A protein surface that mixes greasy side chains with charges and exposed backbone poses an awkward problem: a binder has to cover the nonpolar parts without stranding polar groups away from water. This site on the bacterial AmmeMemoRadiSam system protein A is such a surface. A 94-residue minibinder meets it with three helices and a loop.

Target sequence: MEKKKEENFPVWLVRKTLEEYLTTGKKIKPPTSIPEKFQKKAGVFVSLHKKGKLRGCIGTFLPTTPNIAYEIIENAISAATKDPRFPPVKKEELKDIDISVDVLSEPEPVSSLEELDPKKYGVIVRRGWQRGLLLPDLEGVDTVEEQIEIAMQKAGLFNVPLEEVKIQKFTVERYRKKNKS

Starting binder: NKKEKRRKELERLGEKMLKLAKQLRKKPTKKVKKEMKKLLEKADDQELAVLLAVINEVRAEEEGGKIYADDNYEEFKEYALNRKKRHIKELKKE

Computed backbone of the complex, before any changes:
Amino acid sequence: MEKKKEENFPVWLVRKTLEEYLTTGKKIKPPTSIPEKFQKKAGVFVSLHKKGKLRGCIGTFLPTTPNIAYEIIENAISAATKDPRFPPVKKEELKDIDISVDVLSEPEPVSSLEELDPKKYGVIVRRGWQRGLLLPDLEGVDTVEEQIEIAMQKAGLFNVPLEEVKIQKFTVERYRKKNKS
Amino acid sequence: NKKEKRRKELERLGEKMLKLAKQLRKKPTKKVKKEMKKLLEKADDQELAVLLAVINEVRAEEEGGKIYADDNYEEFKEYALNRKKRHIKELKKE
């Protein structure tokens, strides 16, 4: 129990959070003892998949809470219940949900596409108020050109010259648990 | 040219959708709901992507910078269609 919690604390925390929230409507607090690396501040994305399909994915690219554990709790609830692309997750769905947590590095600007690698880096593209983010190492995203094109489409940027677009990159530490098939 | 005209058209649509989405969040009226519903019903794939960017921006302003992450291009298109259906249904509630 204690050893398993330390090995995949982010995924364990998401599941614990959702089990409580979807049952009682109450948000848990982090355990009193959390691994030191999660006491730091970072942006966090929580991704939920059901039967291999995206069910919710909400996150922050900069920290908005006192530490990563709090960030996970907030973004787990948001991914499950406040992603406008999907209806709220029901408690009965949790057994079929695969959980992934990405802890982000601080985004940094890039000046050329040669600095990118879609397996190593996520990207944020921006022009004015329009922003698009794509996590790294996504299935079906194999080239920088694909990564940038998708991120720009998600920003609603079509036929926009790339020189008008600001690009940032970041790395993630990805935590997930494979479901036994 | 046609690409530049389409780009400007999408920019104007995005500003219009952003204004409507902010109005729906603050003071939803029947007129605003009807106007947004009409835009959503006619939206093609690019216009739906603009809508999702608008939703992200409004939510980011309200919730401290939260952004939606998508896994890939095909999942993005499927999710845009699902969001369109849900949003239209919500706008019909009276």

Every structure here, and every gain, loss or tie, is a computational estimate rather than a measurement. Each variant is built on and compared with the reference, the best design so far, beginning with the starting binder. Residues belong to the binder unless marked as the target's.

## Variant 1: L18→Y and Y68→I

Problem: Do L18→Y and Y68→I together weaken binding?

Solution: Yes, they are predicted to. Position 18 in helix 1 rests on target W129 either way. In the loop, isoleucine keeps target P84 but trades target I58 and D83 for R85. Either substitution could be responsible, and neither is kept.

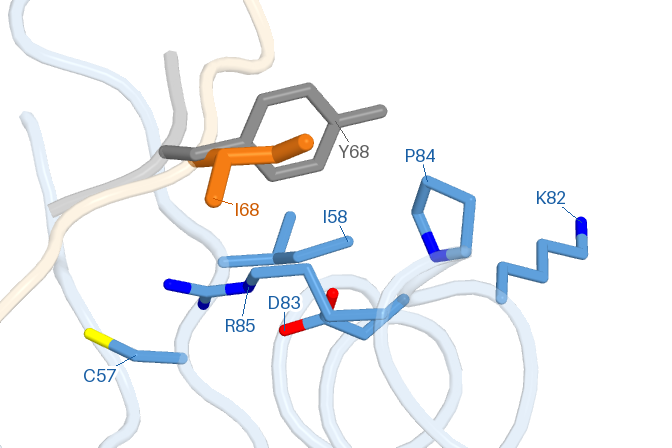
Y68→I near target I58, D83, P84 and R85, with the old side chain gray, the new one orange and target residues blue. Dashes in these pictures mark polar contacts in a single prediction; the description keeps to bonds found in a majority of the models.

## Variant 2: A69→V

Problem: Does A69→V make the association less stable?

Solution: No, modelled stability is about the same. This loop residue still touches target F45 and hydrogen-bonds through its backbone to target R85, while exchanging target L135 for C57 and L133. The extra bulk seems to fit without paying off, so alanine stays.

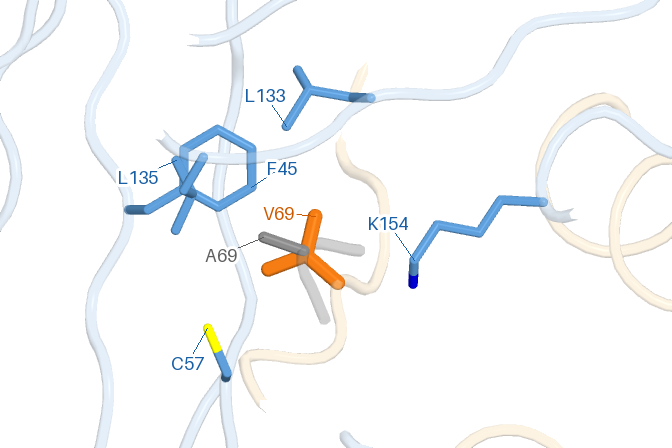
A69→V among target F45, C57, L133 and L135.

## Variant 3: D70→E and N82→L

Problem: What binding outcome should we expect from D70→E with N82→L?

Solution: Probably one comparable to the reference. The longer acid at loop position 70 preserves the salt bridges to target R85 and K154. Position 82 in helix 4 has no lasting contact before or after. Neither substitution carries forward.

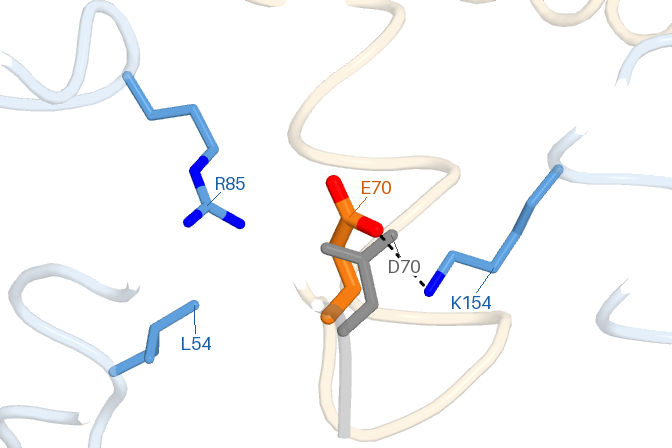
D70→E beside target L54, R85 and K154.

## Variant 4: Q46→I

Problem: Does Q46→I strengthen or weaken the complex?

Solution: It weakens the predicted complex greatly. Both residues lie against target F158 from helix 3, and V50 even gains a contact with that ring, so the contacts do not explain the loss. Isoleucine's branch near the backbone may fit poorly here. Glutamine stays.

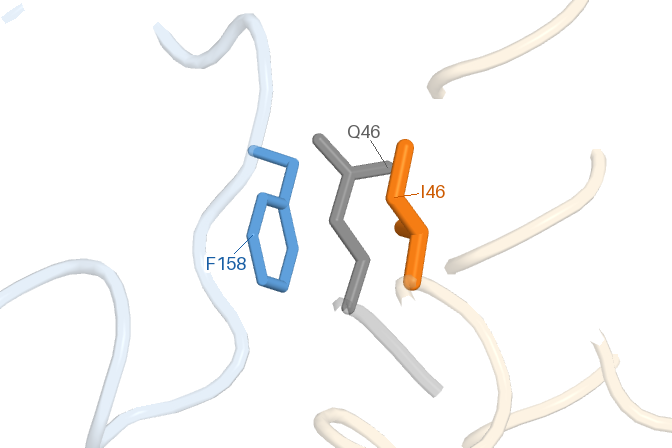
Q46→I next to target F158.

## Variant 5: Y68→L

Problem: Does Y68→L push affinity up or down?

Solution: Neither, according to the prediction. Leucine holds on to target I58 and P84 while giving up target D83, suggesting that this loop position can do without an aromatic ring. The reference is unchanged.

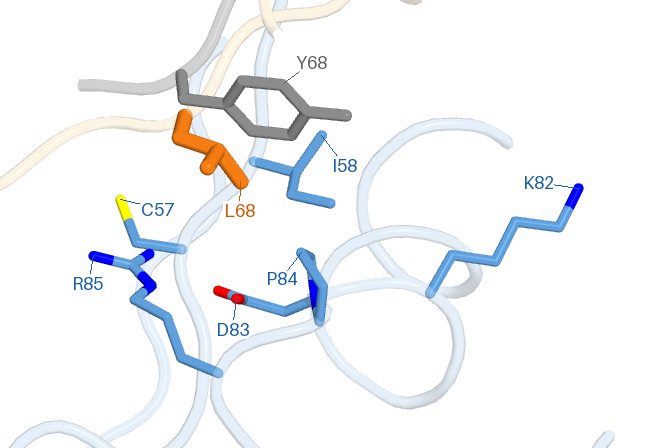
Y68→L with target I58, D83 and P84.

## Variant 6: Y79→G and R83→A

Problem: Is the variant with Y79→G and R83→A a downgrade?

Solution: No, it is a predicted upgrade and becomes the reference. In helix 4, Y79 covers target L54, R85 and F86, whereas glycine only grazes R85. Alanine at 83 loses arginine's hydrogen bond to the target P84 backbone but sits against target P84 and R85.

Elsewhere, V50, F76 and N82 pick up target F158, Q153 and R85 respectively, while E15 and L18 leave target W129 and Y73 leaves target Q153. Removing bulk may let the binder settle differently, though neither substitution can be credited alone.

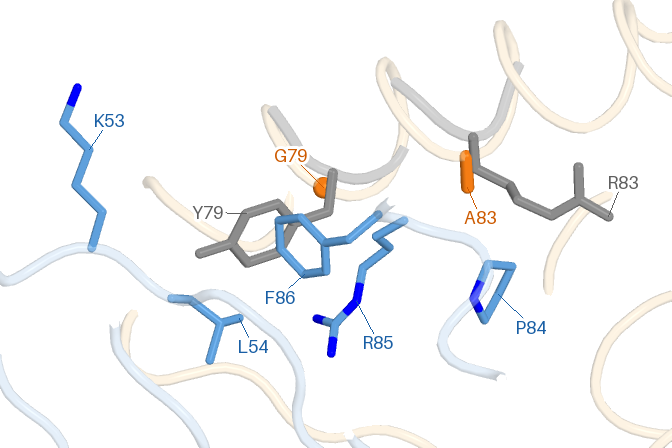
Y79→G and R83→A near target L54, P84, R85 and F86.

## Variant 7: K3→D and Q46→W

Problem: Does combining K3→D with Q46→W weaken binding?

Solution: Yes, computed binding is weaker. In helix 1, aspartate retains little of lysine's contact with target N159. Tryptophan reaches beyond target F158 to Q153, G156 and L157, but A49 and V50 lose their hold on target F158. The large ring may displace its neighbours, or the charge reversal may hurt. Both are dropped.

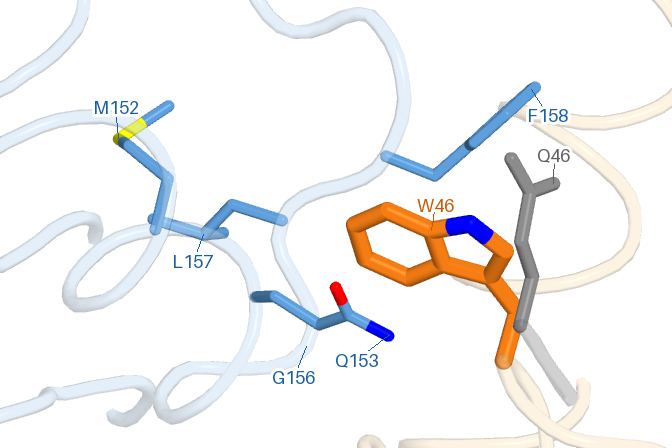
Q46→W beside target Q153, G156, L157 and F158.

## Variant 8: G64→K

Problem: Does G64→K destabilize the association?

Solution: No, predicted stability hardly moves. Glycine in the loop skims target T60 and T64, while lysine leans on target T64. The added contact brings no evident benefit, so glycine remains.

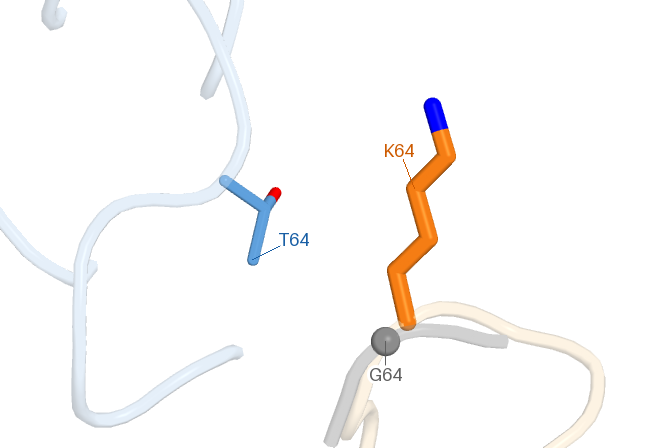
G64→K next to target T64.

## Variant 9: L10→P

Problem: How is L10→P expected to bind relative to the reference?

Solution: Binding is expected to be severely impaired. Leucine's contact with target F158 disappears, and K3 loses target N159. Proline lacks a backbone amide hydrogen and probably disrupts helix 1. New contacts between E75 and target L54 do not compensate, and leucine stays.

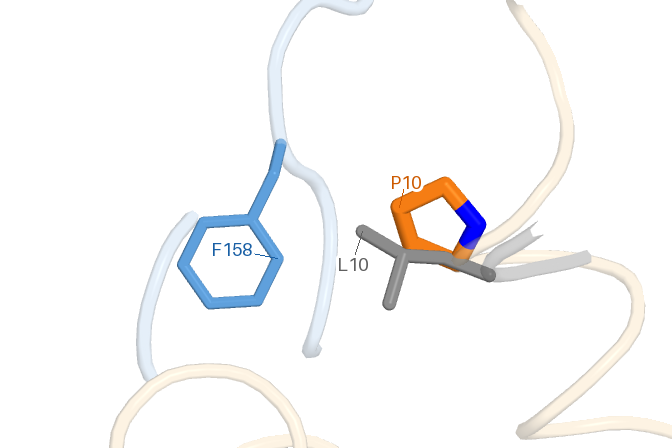
L10→P beside target F158.

## Variant 10: Y73→F and N82→Y

Problem: Do Y73→F and N82→Y strengthen or weaken the complex?

Solution: They weaken it in the prediction. In helix 4, position 73 moves from target I150 to Q153, and position 82 spreads from target R85 onto P84, F86 and P87 as well. Meanwhile V50, F76 and A83 lose contacts acquired in variant 6, so the pair may undo that seating. Neither is kept.

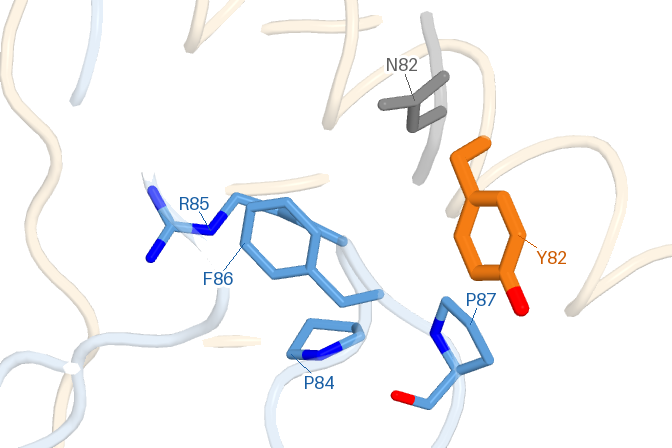
N82→Y along target P84, R85, F86 and P87.

## Variant 11: F76→Y

Problem: Which way does F76→Y move affinity?

Solution: Neither way, it seems from the modelling. Both rings reach from helix 4 to target Q153 and K154, and the added hydroxyl finds no new partner. Phenylalanine remains.

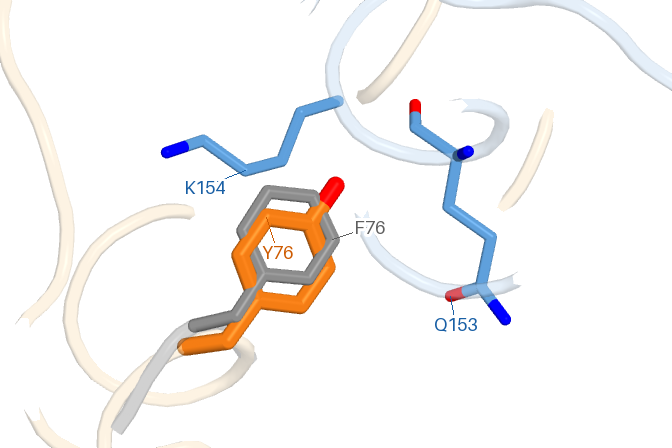
F76→Y against target Q153 and K154.

## Variant 12: G65→P

Problem: Should G65→P count as a downgrade?

Solution: No, it is computed to be a lateral move. Where glycine only brushes the target, this loop proline contacts target F61, L62 and T64 and adds a backbone hydrogen bond with target F61. However, E57 loses its salt bridge to target R131, perhaps offsetting the gains. Glycine stays.

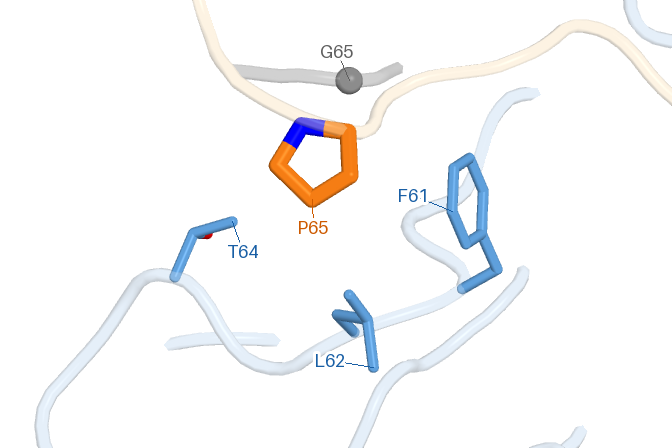
G65→P near target F61, L62 and T64.

## Variant 13: N56→L and N82→Q

Problem: Do N56→L and N82→Q weaken binding?

Solution: Yes, predicted binding falls. Position 56 in helix 3 loses its faint contact with target P84, and position 82 loosens against target R85. R86 also loses its hydrogen bond to the target F86 backbone. A poorer fit along this target loop is a plausible cause, and both asparagines stay.

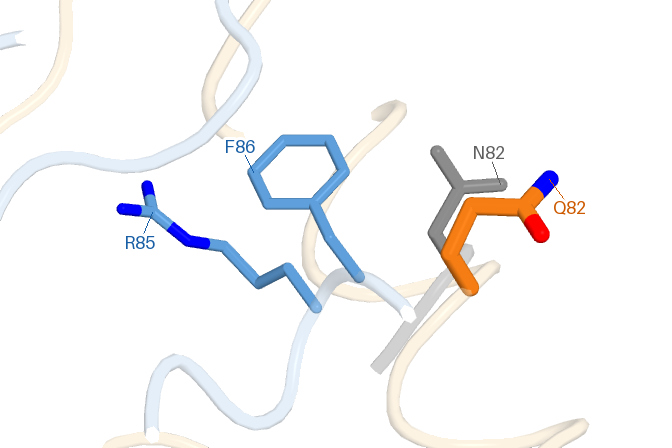
N82→Q beside target R85 and F86.

## Variant 14: Y68→P

Problem: Does Y68→P make the association less stable?

Solution: No, the modelled association becomes more stable, making this the new reference. Tyrosine by now rests on target R85, whereas proline sits on target I58. R59 loses a hydrogen bond to the target K82 backbone. Since leucine reaches target I58 without a gain in variant 5, proline's advantage may lie in restricting the loop's shape.

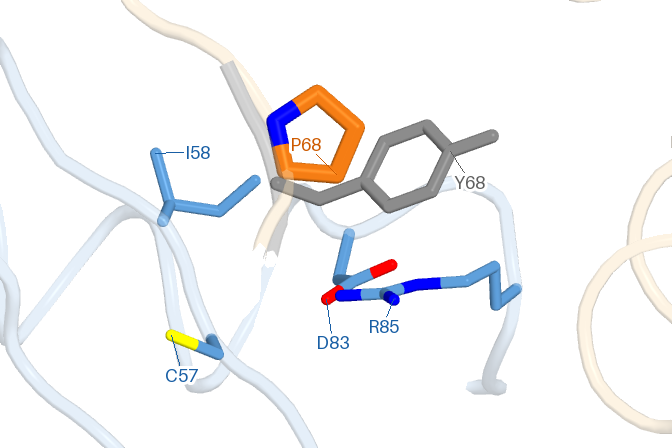
Y68→P among target C57, I58, D83 and R85.

## Variant 15: P68→I and N82→Y

Problem: What should we expect of binding with P68→I and N82→Y?

Solution: It is predicted to be far poorer than the reference. Isoleucine keeps target I58 and adds P84 and R85, while tyrosine extends from target R85 to F86 and P87. Yet V50 and F76 lose contacts, and N72 loses a hydrogen bond to the target E139 backbone. A looser loop and bulk at 82 could both contribute. The pair is discarded.

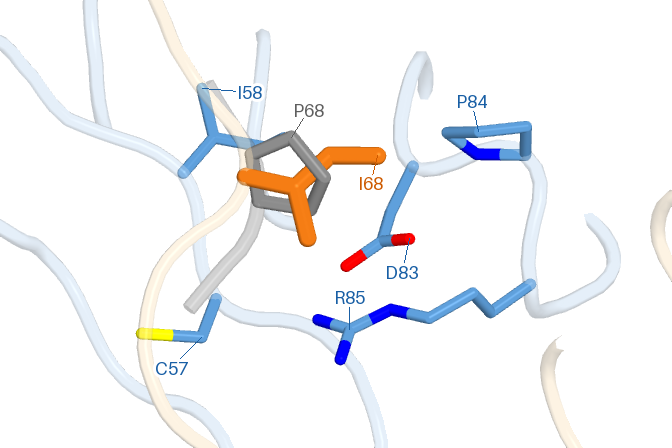
P68→I near target I58, P84 and R85.

## Variant 16: D70→G

Problem: Does D70→G strengthen or weaken the complex?

Solution: It strengthens the predicted complex and is carried forward. In the reference, D70 no longer makes its early salt bridges, instead hydrogen-bonding to target H49 and pressing on target L54 and C57. Glycine makes only light contact here, and R59 regains its bond to target K82. Removing a charge from fairly nonpolar surroundings may help, as may glycine's freer backbone.

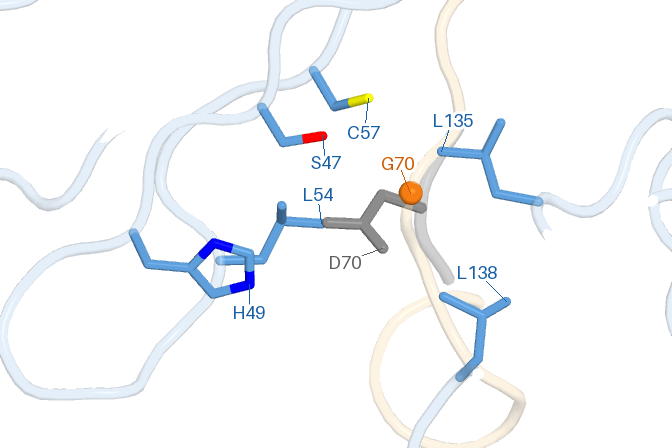
D70→G among target H49, L54, C57, L135 and L138.

## Variant 17: L10→I

Problem: Does L10→I raise or lower affinity?

Solution: Neither, as computed affinity stays level. Isoleucine only grazes target G156 and F158, where leucine sits against the latter. V50 loses target F158, while Y73 gains target Q153. This tolerance suggests that proline's penalty here owes more to the helix backbone than to lost contact. Leucine is retained.

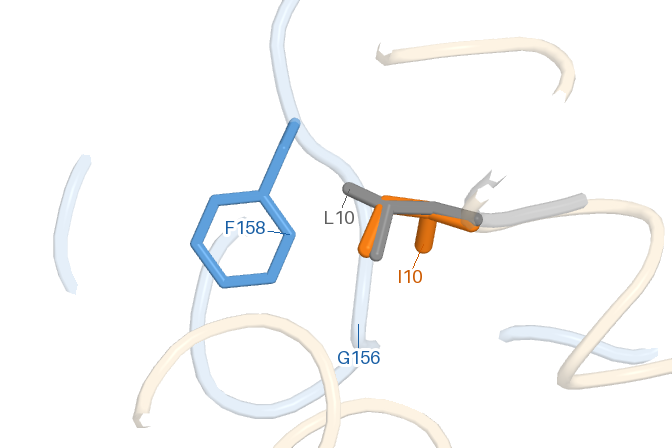
L10→I beside target G156 and F158.

## Variant 18: E57→V and G65→K

Problem: Is the variant with E57→V and G65→K a step down?

Solution: No, the prediction is essentially a step sideways. Valine in helix 3 keeps target W129 but forfeits the salt bridge to target R131, while lysine gives the loop a contact with target T64. The effects may be small or may cancel. Neither substitution is adopted.

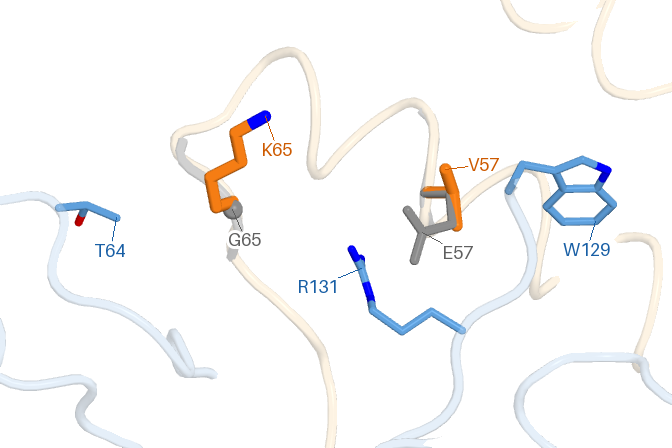
E57→V and G65→K with target T64, W129 and R131.

## The best design

Variant 16 is the best overall. It carries Y68→P, D70→G, Y79→G and R83→A, ranks far above the starting binder, and has a confidently predicted interface.

Final sequence: NKKEKRRKELERLGEKMLKLAKQLRKKPTKKVKKEMKKLLEKADDQELAVLLAVINEVRAEEEGGKIPAGDNYEEFKEGALNAKKRHIKELKKE

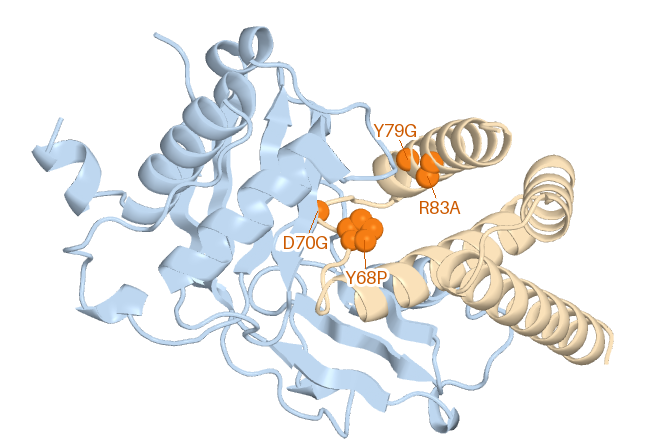
The whole final complex, with the target pale blue, the binder pale orange and side chains that differ from the start as orange spheres.

## What this target wants

The predictions favor a loop that combines nonpolar contact with backbone pairing. I67 lies against target F45, F61 and L133, and I67 and A69 hydrogen-bond to the backbones of target G59 and C57. Proline at 68 and glycine at 70 are each preferred, plausibly for their backbone geometry. On either side, charges find partners: K66 with target E74, and D71 with target R85 and K154.

Around target F158, the modelled interface uses L10, Q46, A49 and V50. Position 10 accepts leucine or isoleucine, and glutamine is the best residue tried at 46. V54 and E57 cover target W129, while R7, E11 and E57 form salt bridges to target E164, R127 and R131, although the last appears dispensable.

In helix 4, the predictions accept either phenylalanine or tyrosine at 76, and favor small residues at 79 and 83, tested only as a pair, with asparagine retained at 82. They argue against proline at 10 and isoleucine at 46. Tryptophan at 46, isoleucine at 68 and tyrosine or glutamine at 82 are also suspect, though each appears only alongside another substitution. Across this series, added bulk often buys contacts, but every predicted improvement comes with smaller side chains.